# An antibody Fv against a Sulfurovum peptidoglycan binding-like domain

The target comes from a peptidoglycan binding-like domain-containing protein of Sulfurovum sp. bin170.

Target sequence: MNETDFESLKLGCQGSMVLIAQKMLNSIGYQLEENGDFDIKMEQAVRDFQIDSNSLAVNGVIDSETMIAIDTAISLQKAS

Starting Fv: VH: QVQLQQSGPELVRPGASVKMSCKASGYTPIRFVIHWVKQRPGQALEWIGMISLLTGDATLNQKFRGKATLNVDKSSNTAYMQLSSLTSEDSAVYYCARILSSDSYWGQGTTLTVSS VL: DIQMTQSPASLSASVGETVTITCRASENIKGYLTWYQQKQGKSPQLLVYNADDLAEGVPSRFSGSGSGTQFSLKINSLQPEDFGGYFCQHRFNSILTFGGGTKLEVK

Co-folded model of the target and the binder:
């Protein structure tokens, strides 16, 4: 996941990239509606994930670093 | 369901150090942050810090810098906290916890008594 | 640092009464406030998250309310098992902040 121009996903965003992020977060144990709407509950889940990583900025915004970290967590969970 | 099992009670002399553990079991996600919390008898909870079981990265409450050191053993899914230069002020129950926005899991607590 | 001021520190009430416990945050924390119950000698148990969402298995006589800086936990029709400790908690990024706690005692 090496998009240098990745557009961040945050509260109020809508669309297919939000839906993809919701599915990814749900695969590692979050319980979001998969509706493509970045709402307050999604922001809280992103903050929870960022805290769990302990190395990301904790701002509730899915930037490229956060998206890479989510993808890595999915891969590591499957490998174990 | 996640379970956090903490090490047993400790009775130590002032000036010593102690190391206590918090083992995560049950469902075993590889990404897991453990918080450490202090509670003196009859008093409020104090946040000590947190550590990632995945990376070992830690964040400490400034109040506990120099007092507490957090470590993990990733292979056993166990977080450790060491308390140094113990005084009677360190006598408390210490909890480890997994705290999320919509859920929480707490260990049973480790009682530390610092006695001269 | 955000400060959480909880009141009252202690409260006496009878079974069947309704009680309210409050937390005030020193800064706007939106709805990011959690309530716990803690029985003597036991670990905290989650009651309410996001200010007003009941945790799984918590009886409907418990309710949370508030936003911004002012939050309340209400217990309707107290039951014998409701006596014990209560505290609020806020998480700001990686930092936890706890209220001072309320001891709810049987009158």

The site centers on a target helix carrying Glu43, Gln44, Asp48, Ile51 and Asp52, and extends to Asn54 in the following loop and to helical Leu76 and Gln77. At the start, VH Arg98 forms a salt bridge with Asp52 and VL Arg91 forms one with Asp48. VL Tyr32 and VL Asn50 hydrogen-bond to Glu43 and Gln44, respectively.

Binder residues are marked VH or VL and numbered sequentially along each chain; unmarked residues are the target's. Every structure and binding change here is a computational prediction, not an observation.

## CDR-H3 and CDR-L3 around Asp48

As far as binding the target goes, histidine in place of VH Leu100 is predicted to be neutral. Leucine rests against Asp48, and histidine keeps that contact while adding a hydrogen bond to Asp52. The new bond may only repay the cost of taking polar groups out of water. Leucine stays.

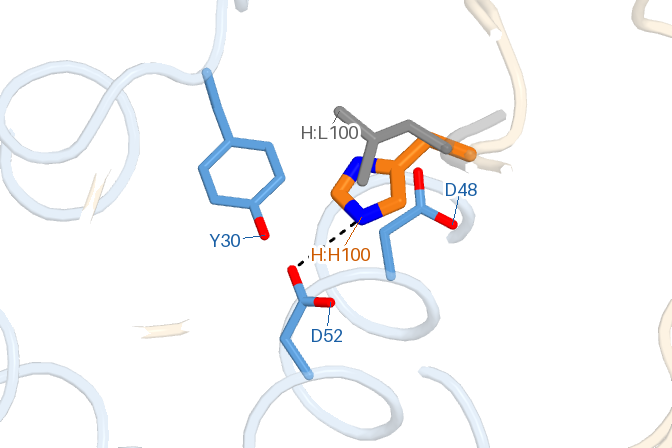
Histidine in place of VH Leu100 beside target Tyr30, Asp48 and Asp52, with the old side chain gray, the new one orange and target residues blue. Here and below, any dashes link polar atoms that lie close in one sampled model; the text counts only contacts that most of the models share.

Arginine in place of VH Ser101 with leucine in place of VL Arg91, versus the running best: predicted worse. The serine, in CDR-H3, touches Gln44 and hydrogen-bonds to Asp48 through backbone and side chain. VL Arg91, in CDR-L3, pairs with Asp48 and leans on Ile51. The mutant has no reliable pose. Disturbing two partners of Asp48 may be too much, but neither change can be blamed alone.

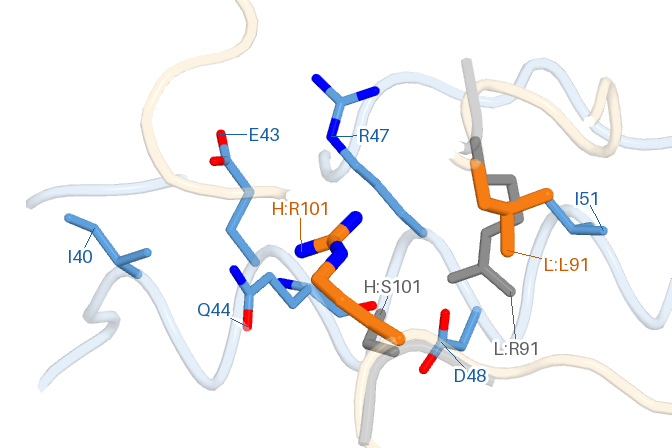
Arginine in place of VH Ser101 and leucine in place of VL Arg91, laid onto the earlier pose near target Gln44, Asp48 and Ile51.

In simulations of the complex, the mutant with alanine in place of VH Leu100 and histidine in place of VL Arg91 is predicted to bind less favorably than the running best. Both original residues contact Asp48; alanine offers less surface, and histidine is shorter than arginine and mostly uncharged. The mutant cannot be placed with confidence, so this explanation is tentative. Both changes are dropped.

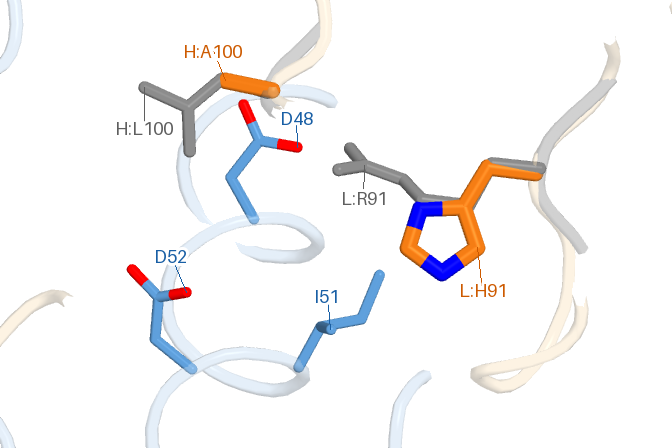
Histidine in place of VL Arg91 and alanine in place of VH Leu100, laid onto the earlier pose near target Asp48, Ile51 and Asp52.

For predicted binding, tyrosine in place of VL Arg91 is neutral. The salt bridge to Asp48 goes, but in a shifted pose tyrosine lies against Ile51 and hydrogen-bonds to its backbone. This suggests that the salt bridge is replaceable. The starting Fv remains the running best.

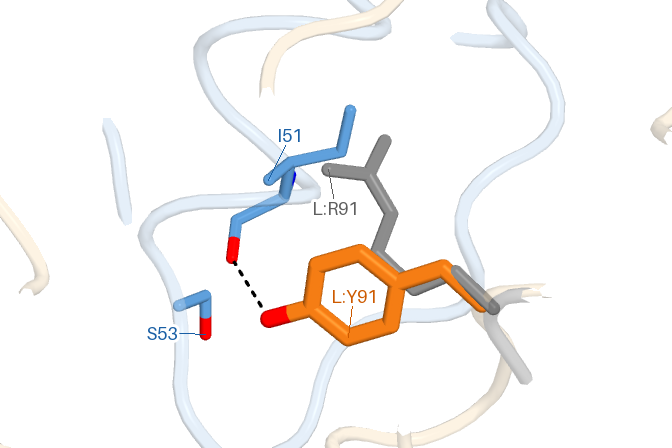
Tyrosine in place of VL Arg91 near target Ile51 and Ser53, with the old binder laid onto the new pose.

## The rim of the site

Arginine in place of VL Lys30 with lysine in place of VL Ser94, versus the running best: predicted better. The old residues, in CDR-L1 and CDR-L3, only graze Glu43 and Ile51, respectively. The pose shifts, leaving the arginine without a steady partner and the lysine just brushing Asn54. Added positive charge might suit this acidic site, but the contacts do not explain the gain. Both changes are carried forward.

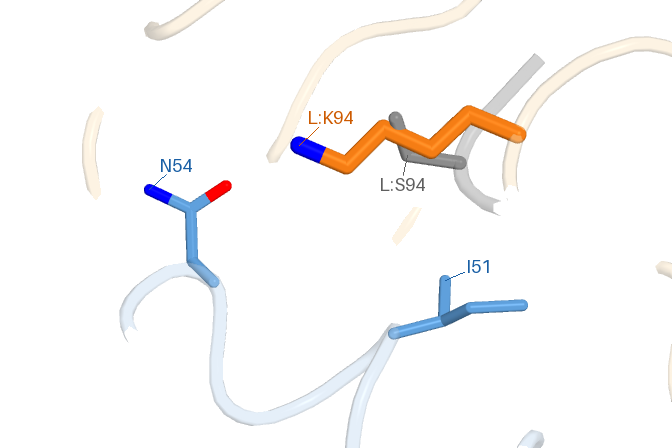
Lysine in place of VL Ser94, with target Ile51 and Asn54.

In simulations, the mutant with valine in place of VH Ile30 and lysine in place of VH Leu100 is predicted to bind about as favorably as the running best. Valine, in CDR-H1, loses isoleucine's faint contacts with Ala73 and Gln77, and lysine only skims Asp48 despite its opposite charge. As the pose shifts, VH Val33 gains a backbone hydrogen bond to Asp52 and VH Ser52 meets Asn54. Gains and losses may cancel, and neither change is kept.

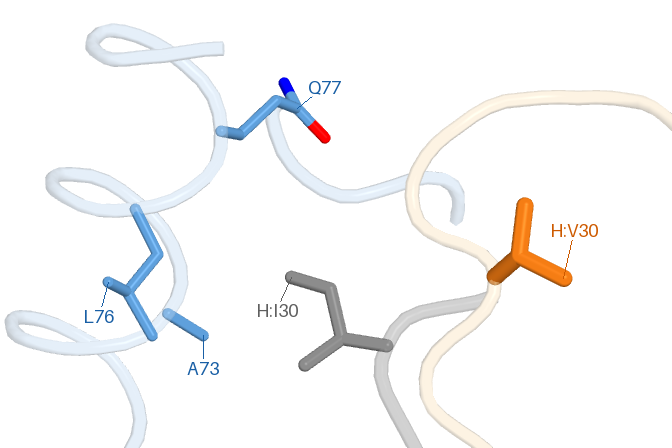
Valine in place of VH Ile30, with target Ala73, Leu76 and Gln77.

As far as binding goes, tyrosine in place of VH Ile30 together with lysine in place of VL Arg91 is predicted to be strongly detrimental. No dependable pose emerges. Tyrosine brings bulk where isoleucine lightly meets Ala73 and Gln77, while lysine keeps the charge facing Asp48 but lacks arginine's reach and flat hydrogen-bonding group. Either could be responsible, and both are discarded.

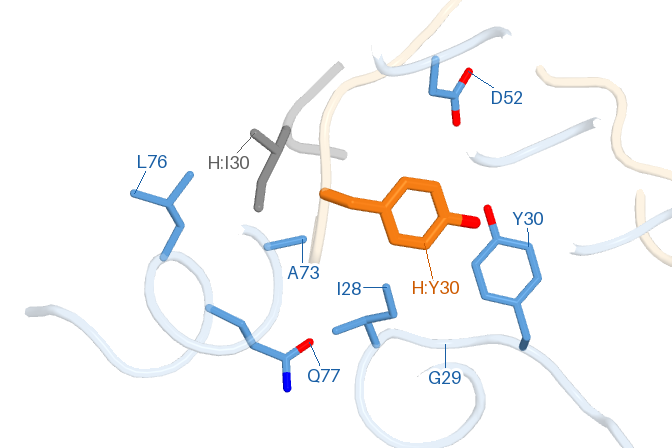
Tyrosine in place of VH Ile30, with target residues including Ala73, Leu76 and Gln77.

## CDR-H1 and CDR-H2 near Asp52 and Asn54

Leucine in place of VH Arg31, versus the running best: predicted better. This CDR-H1 arginine has only glancing contact with Asp52 and Ser53, and leucine has no lasting contact at all. The contacts leave the gain unexplained, though a long charged side chain without a firm partner may have little to offer. Leucine is carried forward.

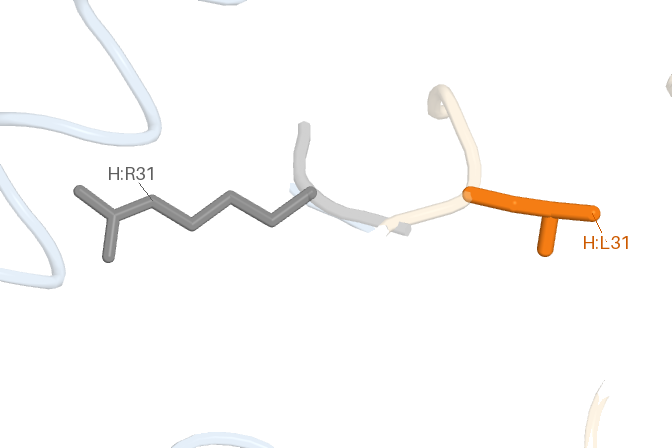
Leucine in place of VH Arg31, with the old binder laid onto the new pose and no target residue near enough to draw.

In simulations, the mutant with serine in place of VH Pro29 is predicted to bind about as favorably as the running best. Proline sits against target Gly29, whereas serine hydrogen-bonds to the backbone of target Ser27, and VH Leu54 picks up contact with Ala73. It looks like an even trade, and proline stays.

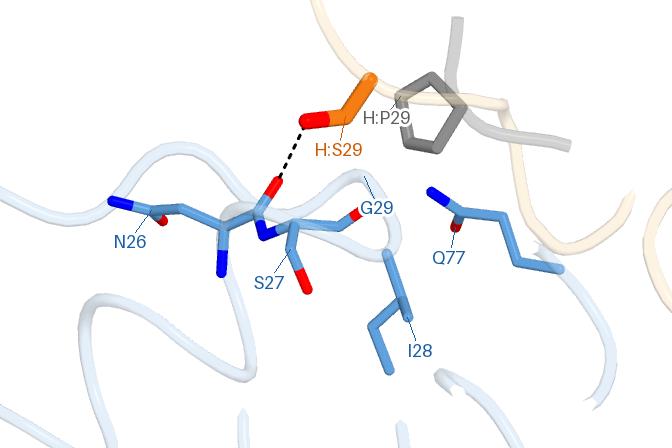
Serine in place of VH Pro29, with target residues including Ser27, Ile28 and Gly29.

For predicted binding, alanine in place of VH Val33 together with serine in place of VH Asp57 is beneficial. Alanine keeps valine's contact with Asp52. In CDR-H2, where aspartate hardly reaches Asn54, serine hydrogen-bonds to it through backbone and side chain. VH Thr59 also bonds to Asn54, VH Met50 settles against it, and VH Ser52 bonds to the Asp52 backbone.

Smaller side chains and one less negative charge plausibly let CDR-H2 approach the asparagine, whose amide both donates and accepts hydrogen bonds. The credit belongs to the pair, and both are carried forward.

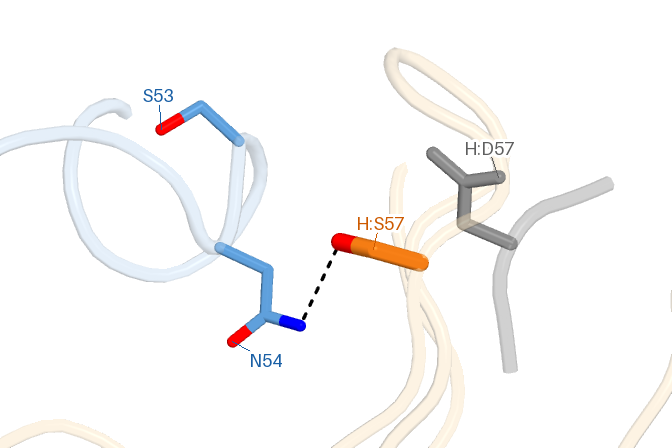
Serine in place of VH Asp57, with target Ser53 and Asn54.

## Along the helix and into the Asn54 loop

Asparagine in place of VH Ser101 with tryptophan in place of VL Asn93, versus the running best: predicted much worse. The serine bonds to Asp48 and touches Gln44, while VL Asn93 rests on Val58. Both replacements are larger, and the mutant finds no trustworthy pose. Crowding at VH 101 would fit the earlier arginine mutant too, but each carries a second change. Neither replacement is kept.

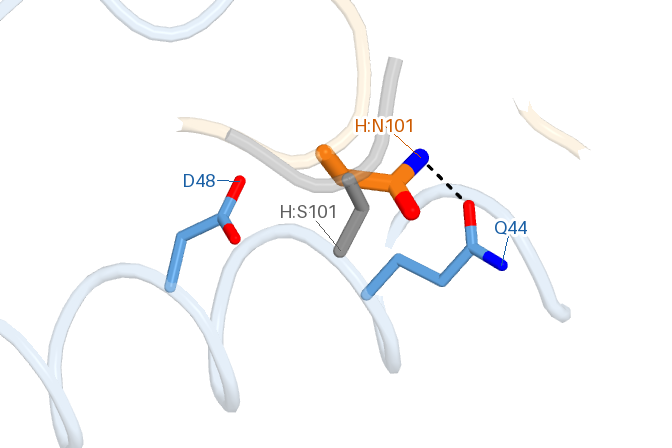
Asparagine in place of VH Ser101, with target Gln44 and Asp48.

In simulations, the mutant with valine in place of VL Arg91 is predicted to bind far less favorably than the running best. Valine holds neither Asp48 nor Ile51, and the pose shifts. VH Ser52 loses its bond to the Asp52 backbone, VL Lys94 its bond to Asn54, and VL Asn93 its contact with Val58. New contacts, from the VH Ala33 backbone to Asp52 and from VL Tyr32 to Arg47, apparently fail to compensate. Arginine stays.

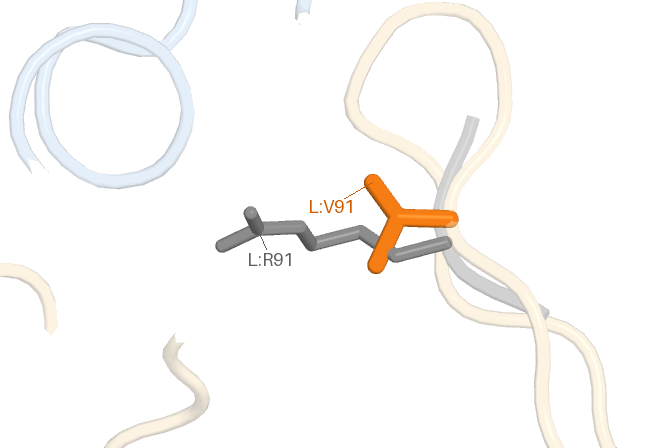
Valine in place of VL Arg91, with the old binder laid onto the new pose and no target residue near enough to draw.

As far as binding goes, glycine in place of VH Leu54 is predicted to be neutral. This CDR-H2 leucine lies against Ser53, and glycine gives that up. Meanwhile VH Tyr27 meets target Gly29 and bonds to its backbone, and the VH Ala33 backbone bonds to Asp52. These may offset the loss. The running best keeps leucine.

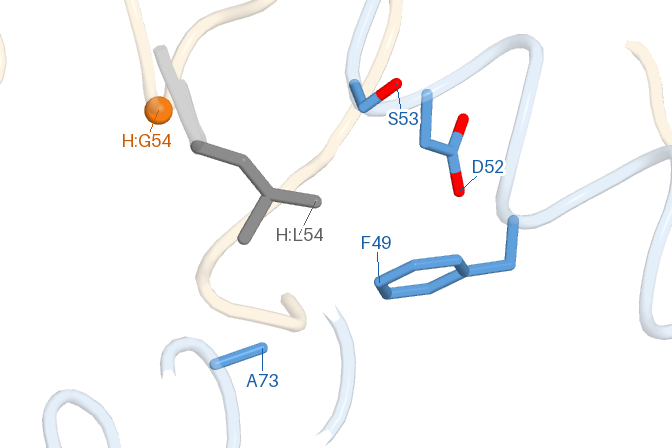
Glycine in place of VH Leu54, with target Phe49, Asp52, Ser53 and Ala73.

## CDR-L3 and CDR-L1 around Arg47

Alanine in place of VL Arg91, versus the running best: predicted better. The Asp48 salt bridge disappears and alanine only brushes Ile51. VH Ser101 also leaves Gln44, and VL Asn93 leaves Val58. However, VL Tyr32 and VL Phe92 now lie against target Arg47, with the phenylalanine's backbone hydrogen-bonding to it. Alanine is carried forward.

Removing a long cation may let these aromatic rings close around the target's arginine. Charge removal alone cannot be the reason, since tyrosine is predicted to be neutral and valine strongly detrimental. Valine's branching may disturb the loop in a way that alanine does not.

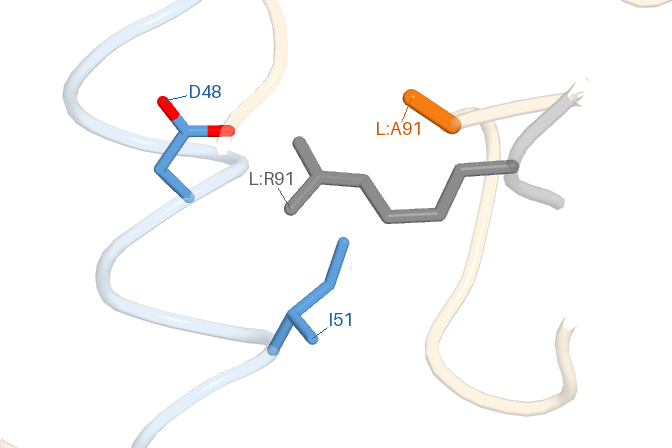
Alanine in place of VL Arg91, with target Asp48 and Ile51.

In simulations, the mutant with methionine in place of VL Asn93 is predicted to bind less favorably than the running best. Asparagine grazes Ile51, and methionine adds only a faint touch on Arg47. Across the interface, VH Ser57 loses its backbone hydrogen bond to Asn54. The longer side chain may nudge the Fv without finding useful packing, and asparagine stays.

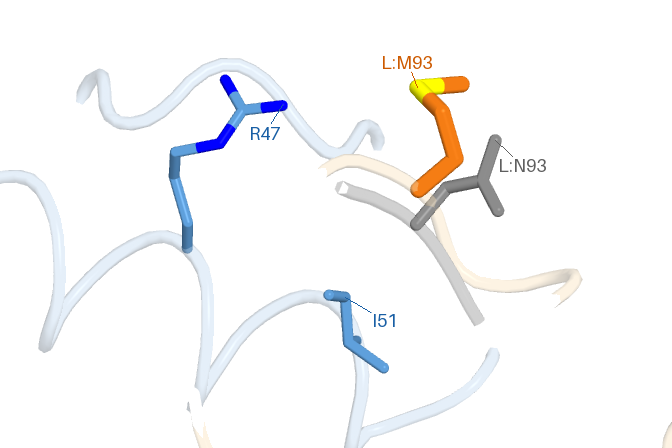
Methionine in place of VL Asn93, with target Arg47 and Ile51.

For predicted binding, threonine in place of VL Tyr32 is strongly detrimental. The CDR-L1 tyrosine covers Gln44 and Arg47, while threonine holds neither. VL Phe92 loses its backbone bond to Arg47, and VL Arg30 loses a salt bridge with Glu43, along with its like-charge approach to Arg47. VH Ser101 regains Gln44 and VL Asn93 regains Val58, seemingly to little benefit. The ring appears to support its neighbors' contacts as well as its own, and it stays.

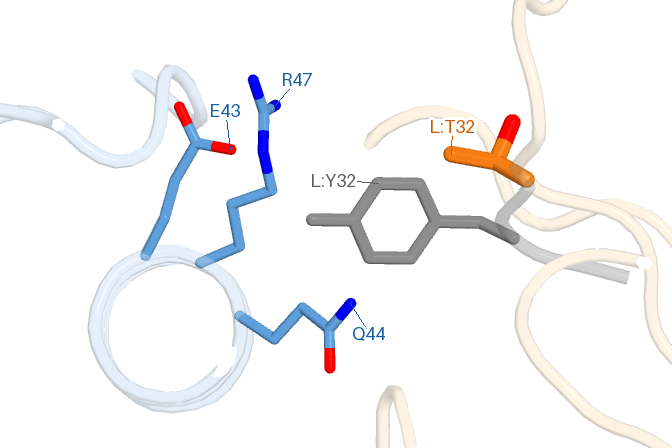
Threonine in place of VL Tyr32, with target Glu43, Gln44 and Arg47.

## What the target wants from a binder

The best design overall is the mutant that introduces VL Ala91 and also carries VL Arg30, VL Lys94, VH Leu31, VH Ala33 and VH Ser57. It is predicted to bind far better than the starting Fv, with a confidently modelled interface.

Final Fv: VH: QVQLQQSGPELVRPGASVKMSCKASGYTPILFAIHWVKQRPGQALEWIGMISLLTGSATLNQKFRGKATLNVDKSSNTAYMQLSSLTSEDSAVYYCARILSSDSYWGQGTTLTVSS VL: DIQMTQSPASLSASVGETVTITCRASENIRGYLTWYQQKQGKSPQLLVYNADDLAEGVPSRFSGSGSGTQFSLKINSLQPEDFGGYFCQHAFNKILTFGGGTKLEVK

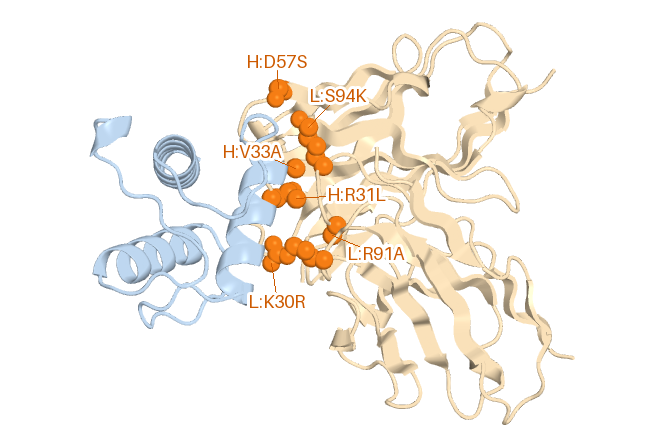
The whole final complex, with the target pale blue, the binder pale orange and side chains that differ from the start as orange spheres.

Along the helix, the predictions favor an aromatic ring at VL 32 over Gln44 and Arg47, joined by VL Phe92 and with small alanine at VL 91. VH Ser101 hydrogen-bonds to Asp48 beside VH Leu100, where histidine is also tolerated. VH Arg98 pairs with Asp52 and VL Asn50 bonds to Gln44, though neither is tested by a change. VL Arg30 pairs with Glu43, at the possible cost of sitting near Arg47.

Around Asp52 and Asn54, the predictions favor small side chains and hydrogen-bonding partners: VH Ala33 with VH Ser57, supported by VH Ser52, VH Thr55, VH Thr59 and VL Lys94. They also prefer leucine to arginine at VH 31, while VH 29 and VH 54 look permissive.

They disfavor threonine at VL 32, valine at VL 91 and methionine at VL 93. Larger residues at VH 101 also look risky, on evidence from paired changes only. Although the site is acidic, the predictions favor a close fit around Arg47 and Asn54 over keeping every salt bridge.